Review of a minibinder against a DUF3304 domain-containing protein

A lone aspartate is the only acidic residue in this site on the target, a DUF3304 domain-containing protein from the Telluria group. It shares the site with several aromatic rings and a strand made mostly of small residues.

Target sequence: MIDRELTNCRRRLLLMVSMLPILSSCEGAAMTVTLDVVFFNYLDRFIYDAYIDGKAGAVSAPYRKTGGASFSGVRLKLGPKTVTWRLDGPEGMPRNGEKVVAKNWLALADLAPDAEFLGVHIYPDETVELIPSRHYPVETEKGKAMAAGSLLGQLPTDLPG

Starting binder, 92 residues: MTIEKKDDYVLVTLPELDEDSEETYTATFTDDDLTVTVTVSGKKLNEDDGDPVIAGEYTRIVKDGDKEISRIDDEAFQAPASNPKAKFEVPQ

Folding the sequences together gives this model.
């Protein structure tokens, strides 16, 4: 990416070349935010070592209709994100201990000034959705549908049992 | 430990914990006609190149009268030791 990788500064700095080293110091610093991170596990098995940019290390129970693993005060750089987790389950369950890397591209950008939370939604198809919010994160309709089916569709109830 | 219901989350403030000592705390509150019990088990962990954290797990039980209608077991949490506040979803 040419100068467009500097989106936060590109439009403002294009004509600020005459500014002294102050601009250089600004461009040298990565934007960092502090958010309360909540991991949502939509799989039918435990996950562990769930990280976003190597932070948190969550353990999360198999999908339920209630909250997820909560990590307060996580410092995250804006820009591309990597989310990984490890699969767990009863002894002998296939793929136990396997590290999974989110298949889709992820980025943390364009945050509202009052964002306080980051929902990290881990889906059974090995994709992730990052949803910043002012209020406590909630389950996505996608996650509910993938885990147990939608109440509006033909699928059964959200959880067996 | 103190527990406060906010509009869209429950705020748990952990007391000061000692390193390597796991402590367990339980608090209960009523939300409408439901009784919500939160149990937090955690300890202070020192990091070599980071600030100390409080880390552990929580269990949340929701009862309607004597009947348990919802349960979360051993869900992870972590908070900075300097601001030991954990936030959990309010049951619906």
């Amino acid at each position: 990416m040419i100068d467009r990788e500097l989106t936060n500064c590109r439009r403002r700095l294009l004509l600020m070349v005459s500014m002294l080293p102050i601009l250089s110091s600004c461009e040298g610093a990565a934007m960092t935010v502090t958010l309360d991170v909540v991991f949502f596990n939509y799989l039918d098995r435990f996950i562990y070592d769930a990280y976003i940019d190597g932070k948190a290390g969550a353990v999360s129970a198999p999908y339920r209709k209630t909250g997820g693993a909560s990590f307060s005060g996580v410092r995250l750089k804006l820009g591309p994100k990597t989310v990984t987790w490890r699969l767990d389950g009863p002894e002998g369950m296939p793929r136990n201990g396997e590290k999974v890397v989110a298949k889709n591209w992820l980025a943390l950008a364009d945050l509202a000034p009052d964002a306080e939370f980051l929902g990290v939604h881990i889906y059974p198809d090995e994709t992730v959705e990052l949803i910043p919010s002012r209020h406590y994160p909630v389950e996505t309709e996608k996650g509910k549908a993938m885990a147990a089916g939608s109440l509006l569709g033909q699928l059964p109830t959200d959880l067996p049992g | 430990m103190t527990i406060e219901k906010k509009d869209d989350y429950v705020l748990v403030t952990l007391p000061e914990l000692d390193e390597d000592s796991e402590e367990t705390y339980t608090a209960t509150f009523t939300d409408d006609d439901l009784t919500v019990t939160v149990t937090v088990s955690g300890k202070k962990l020192n990091e070599d190149d980071g600030d100390p954290v409080i880390a552990g797990e929580y269990t949340r039980i929701v009862k309607d009268g004597d009947k348990e209608i919802s349960r979360i077991d051993d869900e992870a949490f972590q908070a900075p030791a300097s601001n030991p506040k954990a936030k959990f979803e309010v049951p619906q």

The structures and outcomes described here all came from computational prediction and assessment of the interface, and none was measured.

The binder bearing E75→M was predicted to stick to the target about as well as the starting design. On the binder's sixth strand, glutamate had formed a salt bridge with target R64 and hydrogen bonds to target S60 and the backbone of A61 and A69. Methionine gave these up but still lay against target S60, G68 and A69, suggesting that the polar bonds brought little net gain. The substitution was not kept.

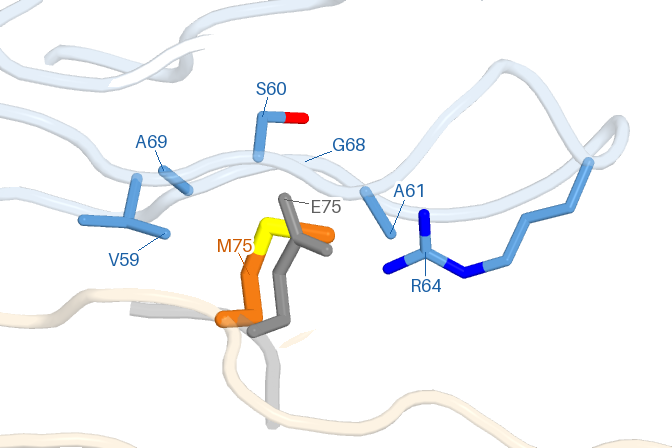
E75→M, with the old side chain gray, the new one orange, and target V59, S60, A61, R64, G68 and A69 blue. The close-ups each come from a single predicted structure, whose polar contacts are dashed; the text follows the consensus of the predictions, so the two can differ.

The computed verdict on Q78→N was greatly reduced binding. Binder Q78, also on the sixth strand, had paired its backbone with that of target S70 and S72 while resting against target F71. The mutant could not be placed reliably. Asparagine keeps the amide but is one carbon shorter, so reach toward the ring may have mattered.

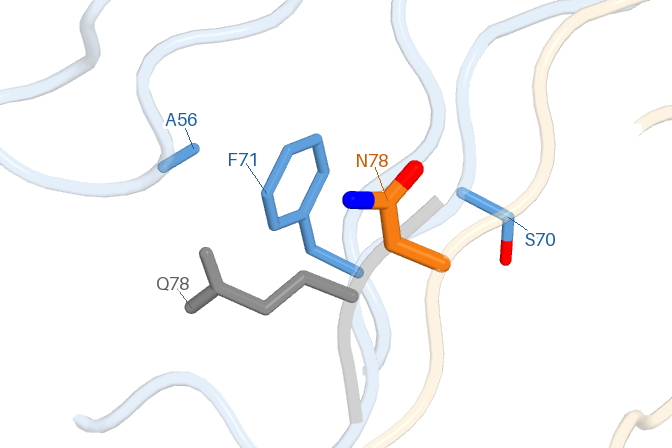
Q78→N beside target A56, S70 and F71.

Once K87→N was made, the modelled interaction was severely undermined. From the seventh strand, lysine had formed a salt bridge with target D36, leaned on target F117 and hydrogen-bonded through its backbone to target S70 and Y136. No dependable complex emerged with asparagine, which lacks both the positive charge and the long aliphatic stem.

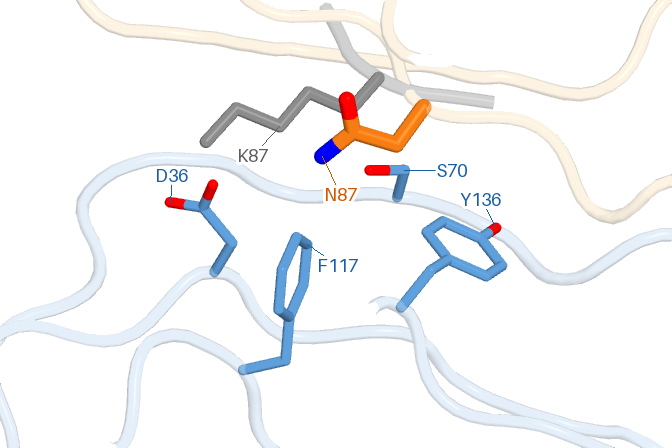
K87→N with target D36, S70, F117 and Y136.

Once S41→T was introduced, the design became a tighter binder in the prediction. Neither residue at this fourth-strand position made lasting contact with the target, and binder E75 lost its packing against target S60, so the contacts did not explain the gain. Threonine favors strands and may have steadied the sheet. This mutant became the best design so far.

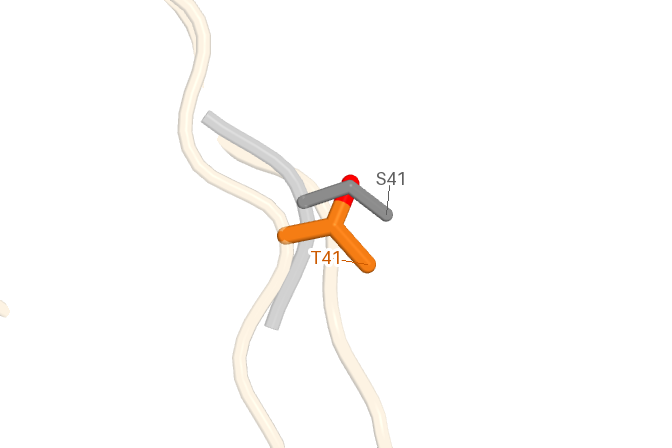
S41→T, with no target residue near enough to be drawn.

Following A76→L, the target was expected to be bound far worse than by the best design so far. On the sixth strand, alanine had nestled against target V59 and F71 and paired with the backbone of target S70. Leucine left the binding mode uncertain, perhaps because its branched shape fitted poorly there.

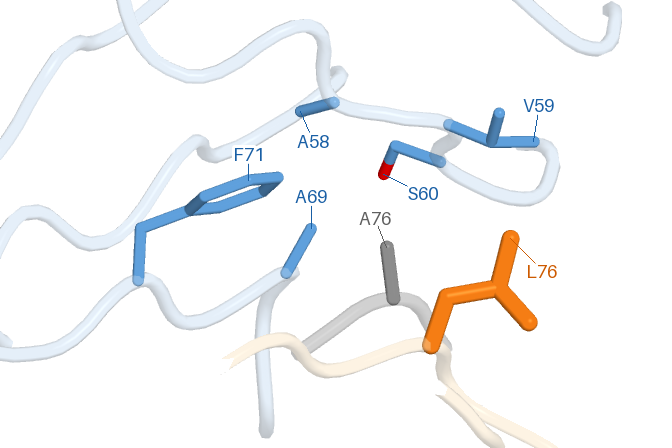
A76→L among target A58, V59, S60, A69 and F71.

The binder bearing K87→P was predicted to stick less well than the best design so far. Proline touched target D36, F117 and Y136, but the salt bridge and the backbone hydrogen bonds to target S70 and Y136 disappeared. It has neither a charge nor a backbone NH, and packing alone apparently could not compensate.

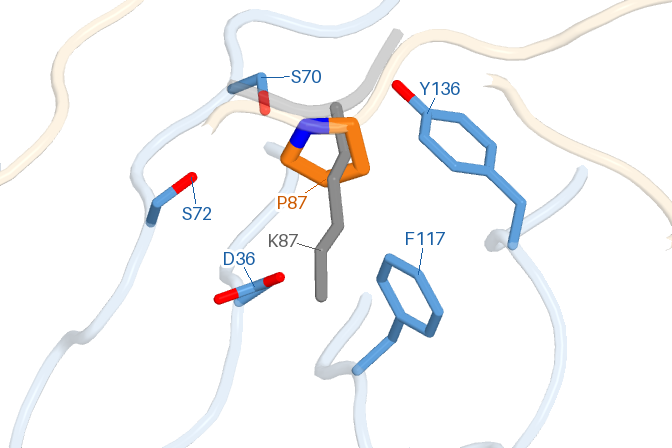
K87→P with target D36, S70, S72, F117 and Y136.

For Y9→E, the predicted verdict was sharply reduced binding. This binder loop tyrosine had rested against target F117 and Y136, and the mutant had no convincing placement. A charged carboxylate was probably a poor replacement for a ring on that aromatic surface.

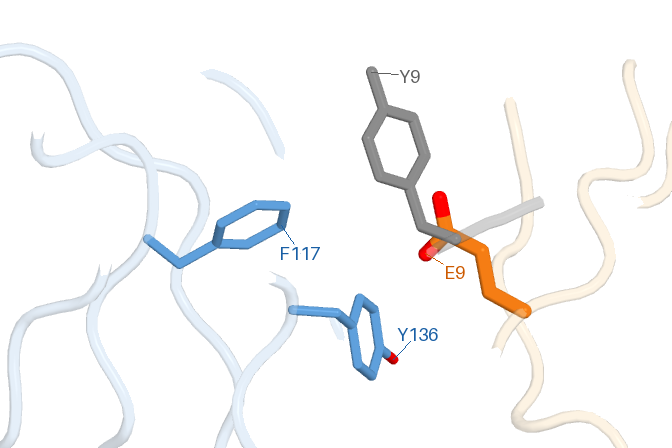
Y9→E beside target F117 and Y136.

Once K87→N was made again, now alongside S41→T, the computed interaction was badly undermined. Lysine's contacts with target D36 and F117 again gave way to an uncertain complex. As with proline, the result pointed to a need for a long, positive side chain.

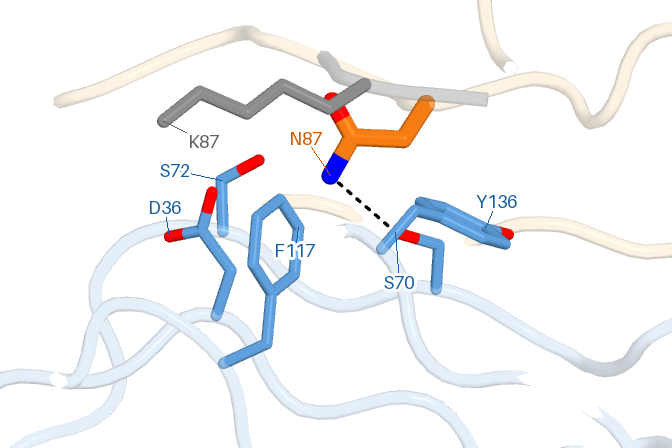
K87→N near target D36, S70, S72, F117 and Y136.

With E75→V introduced, the design became a tighter predicted binder. In the best design so far, glutamate had hydrogen-bonded to target S60 and lain against G68, whereas valine only grazed target R64, G67 and G68. Binder A76 shifted its packing from target V59 to A69, binder Y58 lost its hydrogen bond to the target G68 backbone, and binder I72 left target G67. Since methionine had also removed the charge without benefit, valine's preference for strands was a likelier explanation than neutrality. E75→V was carried forward with S41→T.

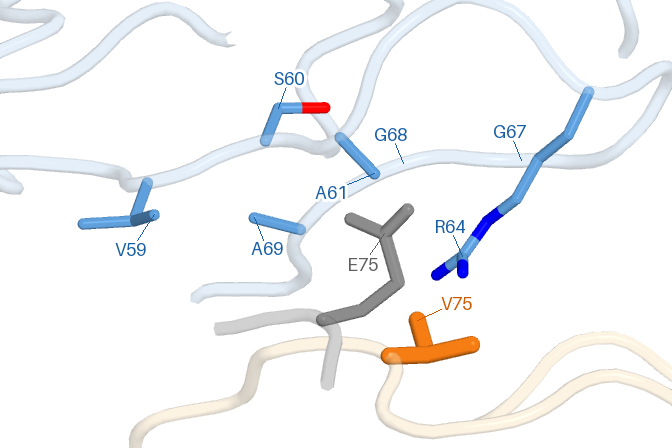
E75→V with target V59, S60, A61, R64, G67, G68 and A69.

Following Q78→F, the modelled hold on the target was far worse than that of the best design so far. Glutamine's backbone pairing with target S70 and S72 and its contact with target F71 gave way to no trustworthy arrangement. With both a shorter amide and a bulky ring disfavored, the position seemed to suit a slender polar residue of glutamine's length.

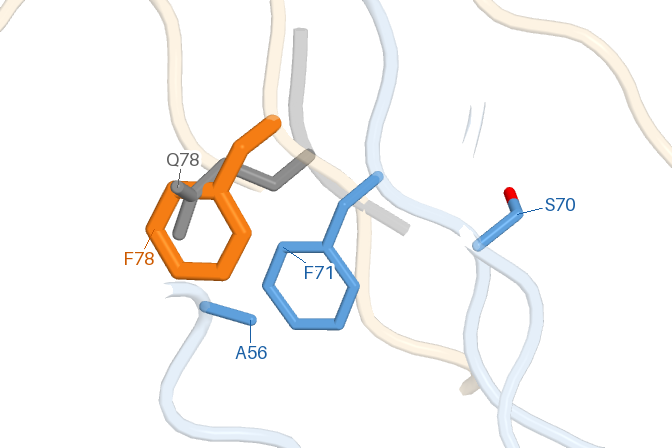
Q78→F beside target A56, S70 and F71.

The binder bearing F77→Y was predicted to stick far worse than the best design so far. This sixth-strand phenylalanine had only brushed target S70, and tyrosine brushed target S70 and F71. Such light contacts did not explain why an added hydroxyl cost so much.

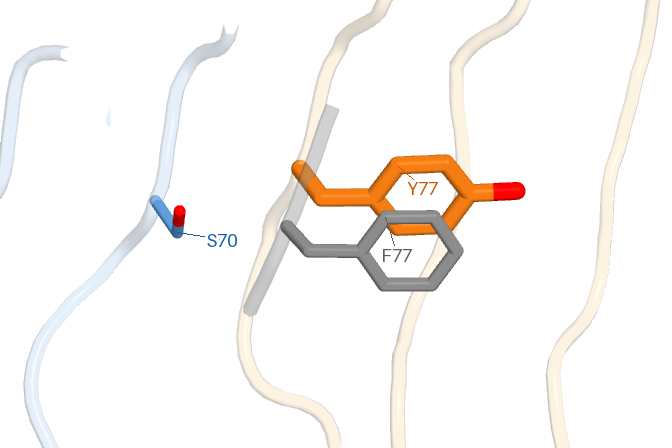
F77→Y next to target S70.

The verdict on D8→N was much reduced binding in the model. The binder's loop aspartate had lain against target H135 and hydrogen-bonded to it and to the target Y136 backbone. Asparagine touched target R134 and H135 and bonded backbone to backbone with Y136, but the hydrogen bond to H135 vanished, as did that from binder K87 to target Y136. The carboxylate, a stronger acceptor than an amide, may have held this loop in position.

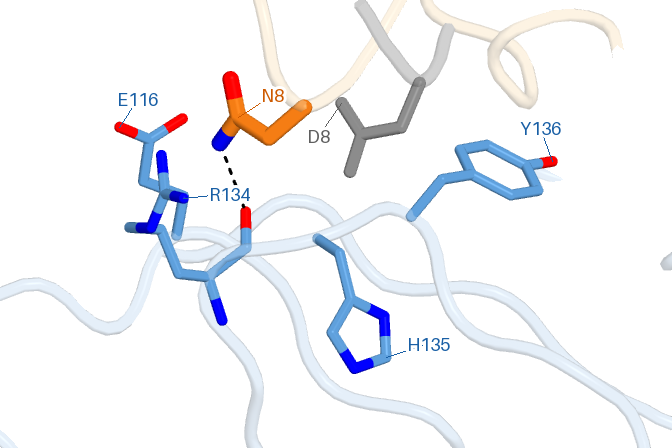
D8→N with target E116, R134, H135 and Y136.

Once A86→Q was made, the predicted interaction was greatly weakened. Alanine on the seventh strand had sat just within reach of target S72, and the mutant could not be positioned with confidence. There may have been too little room for a longer side chain.

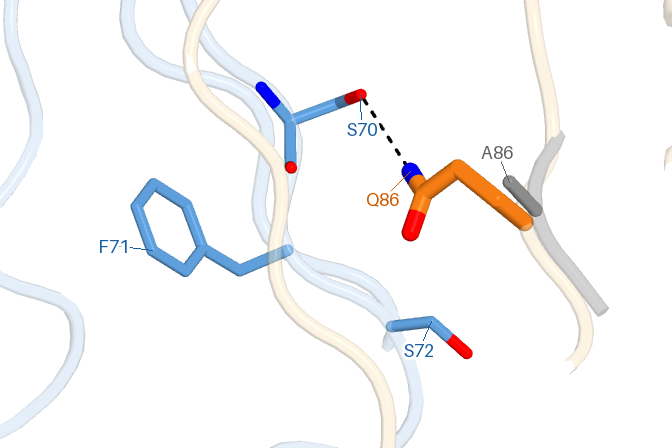
A86→Q near target S70, F71 and S72.

Once K85→N was introduced, the design was computed to be a far weaker binder. This seventh-strand position kept its backbone hydrogen bond to target S72, but binder I72 came away from target T66, and binder K87 lost its backbone bond to target Y136. Those losses suggested a shift in how the binder sat, though its cause was unclear.

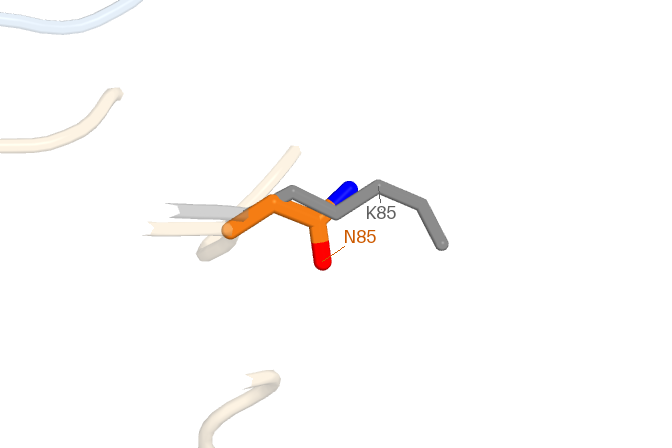
K85→N, with no target residue close enough to appear.

Following A76→Y, the target was expected to be bound better than by the best design so far. Tyrosine kept alanine's contact with target A69 and its backbone pairing with S70, and also reached target V59 and F71. Binder F77 settled against target S70, and binder K87 against target Y136. A flat ring plausibly covered this hydrophobic patch in a way that branched leucine could not, although leucine had been tried before E75→V. A76→Y joined the retained substitutions.

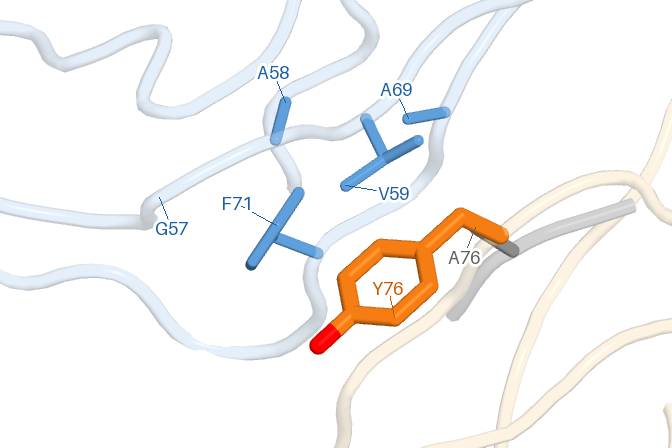
A76→Y among target G57, A58, V59, A69 and F71.

The binder bearing Y76→S was predicted to stick much less well than the best design so far. Serine kept the pairing with target S70, touched target V59 and gained a hydrogen bond to its backbone. However, it lost target A69 and F71, and binder F77 no longer pressed on target S70. The new bond apparently could not replace the ring's nonpolar coverage.

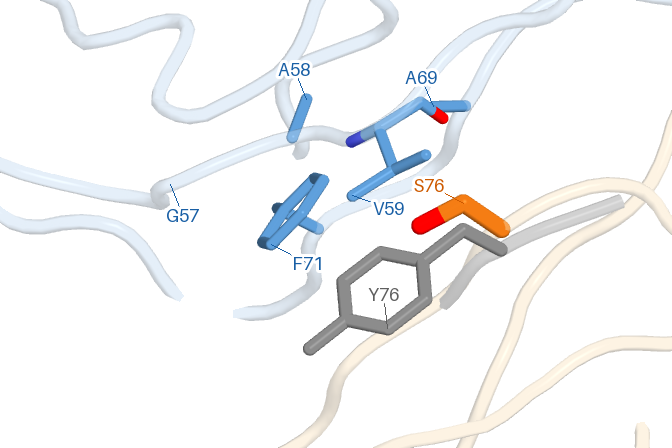
Y76→S among target G57, A58, V59, A69 and F71.

The modelled verdict on A79→H was greatly reduced binding. This sixth-strand alanine had only skimmed target S72, and histidine yielded no reliable complex. Its ring may have crowded the neighboring strand pairing.

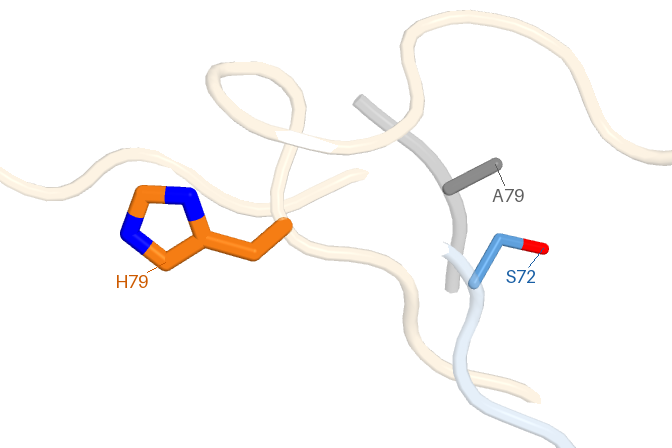
A79→H laid onto the earlier design's pose, beside target S72.

Once A79→S was made, the predicted interaction was severely undermined. Serine skimmed target S72 just as alanine had, so the contacts offered no explanation. Bulk alone could not account for both serine and histidine, which suggested that polarity was unwelcome here.

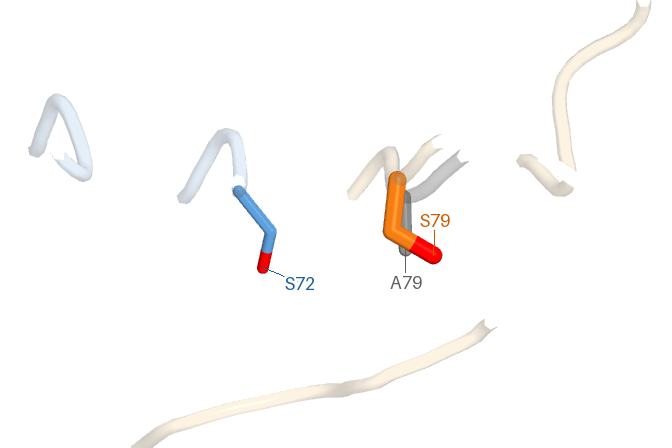
A79→S beside target S72.

The best design overall combined S41→T, E75→V and A76→Y. It was predicted to bind far better than the starting design, and its interface was modelled with confidence.

Final sequence: MTIEKKDDYVLVTLPELDEDSEETYTATFTDDDLTVTVTVTGKKLNEDDGDPVIAGEYTRIVKDGDKEISRIDDVYFQAPASNPKAKFEVPQ

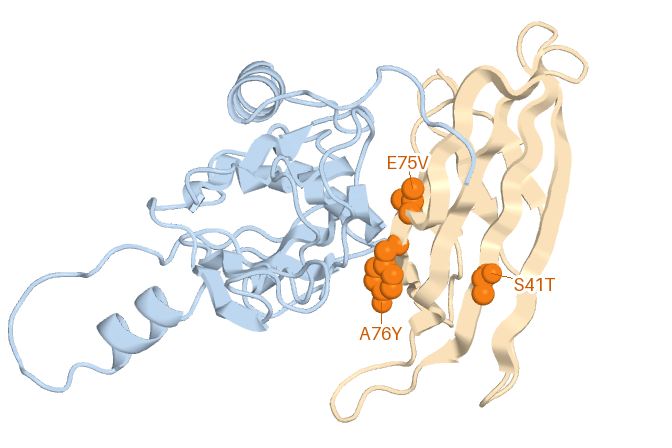
The whole final complex, with the target pale blue, the binder pale orange and the side chains that differ from the start as orange spheres.

The predictions favored a binder whose sixth strand paired with the backbone of target S70 and S72 through positions 76 and 78. They preferred tyrosine at 76, covering target V59, A69 and F71, and glutamine at 78, against target F71. They also favored a long, positive side chain at binder 87 for target D36, an aromatic ring at binder 9 for target F117 and Y136, and a carboxylate at binder 8 for target H135. Strand-favoring threonine at binder 41 and valine at 75 helped despite little or no direct contact.

On the binder, the predictions argued against leucine or serine at 76, a shorter or aromatic residue at 78, an acid at 9, and loss of charge at 8 or 87. They also favored leaving binder F77, A79, K85 and A86 alone, since sparse side-chain contact with the target did not make these positions safe to change.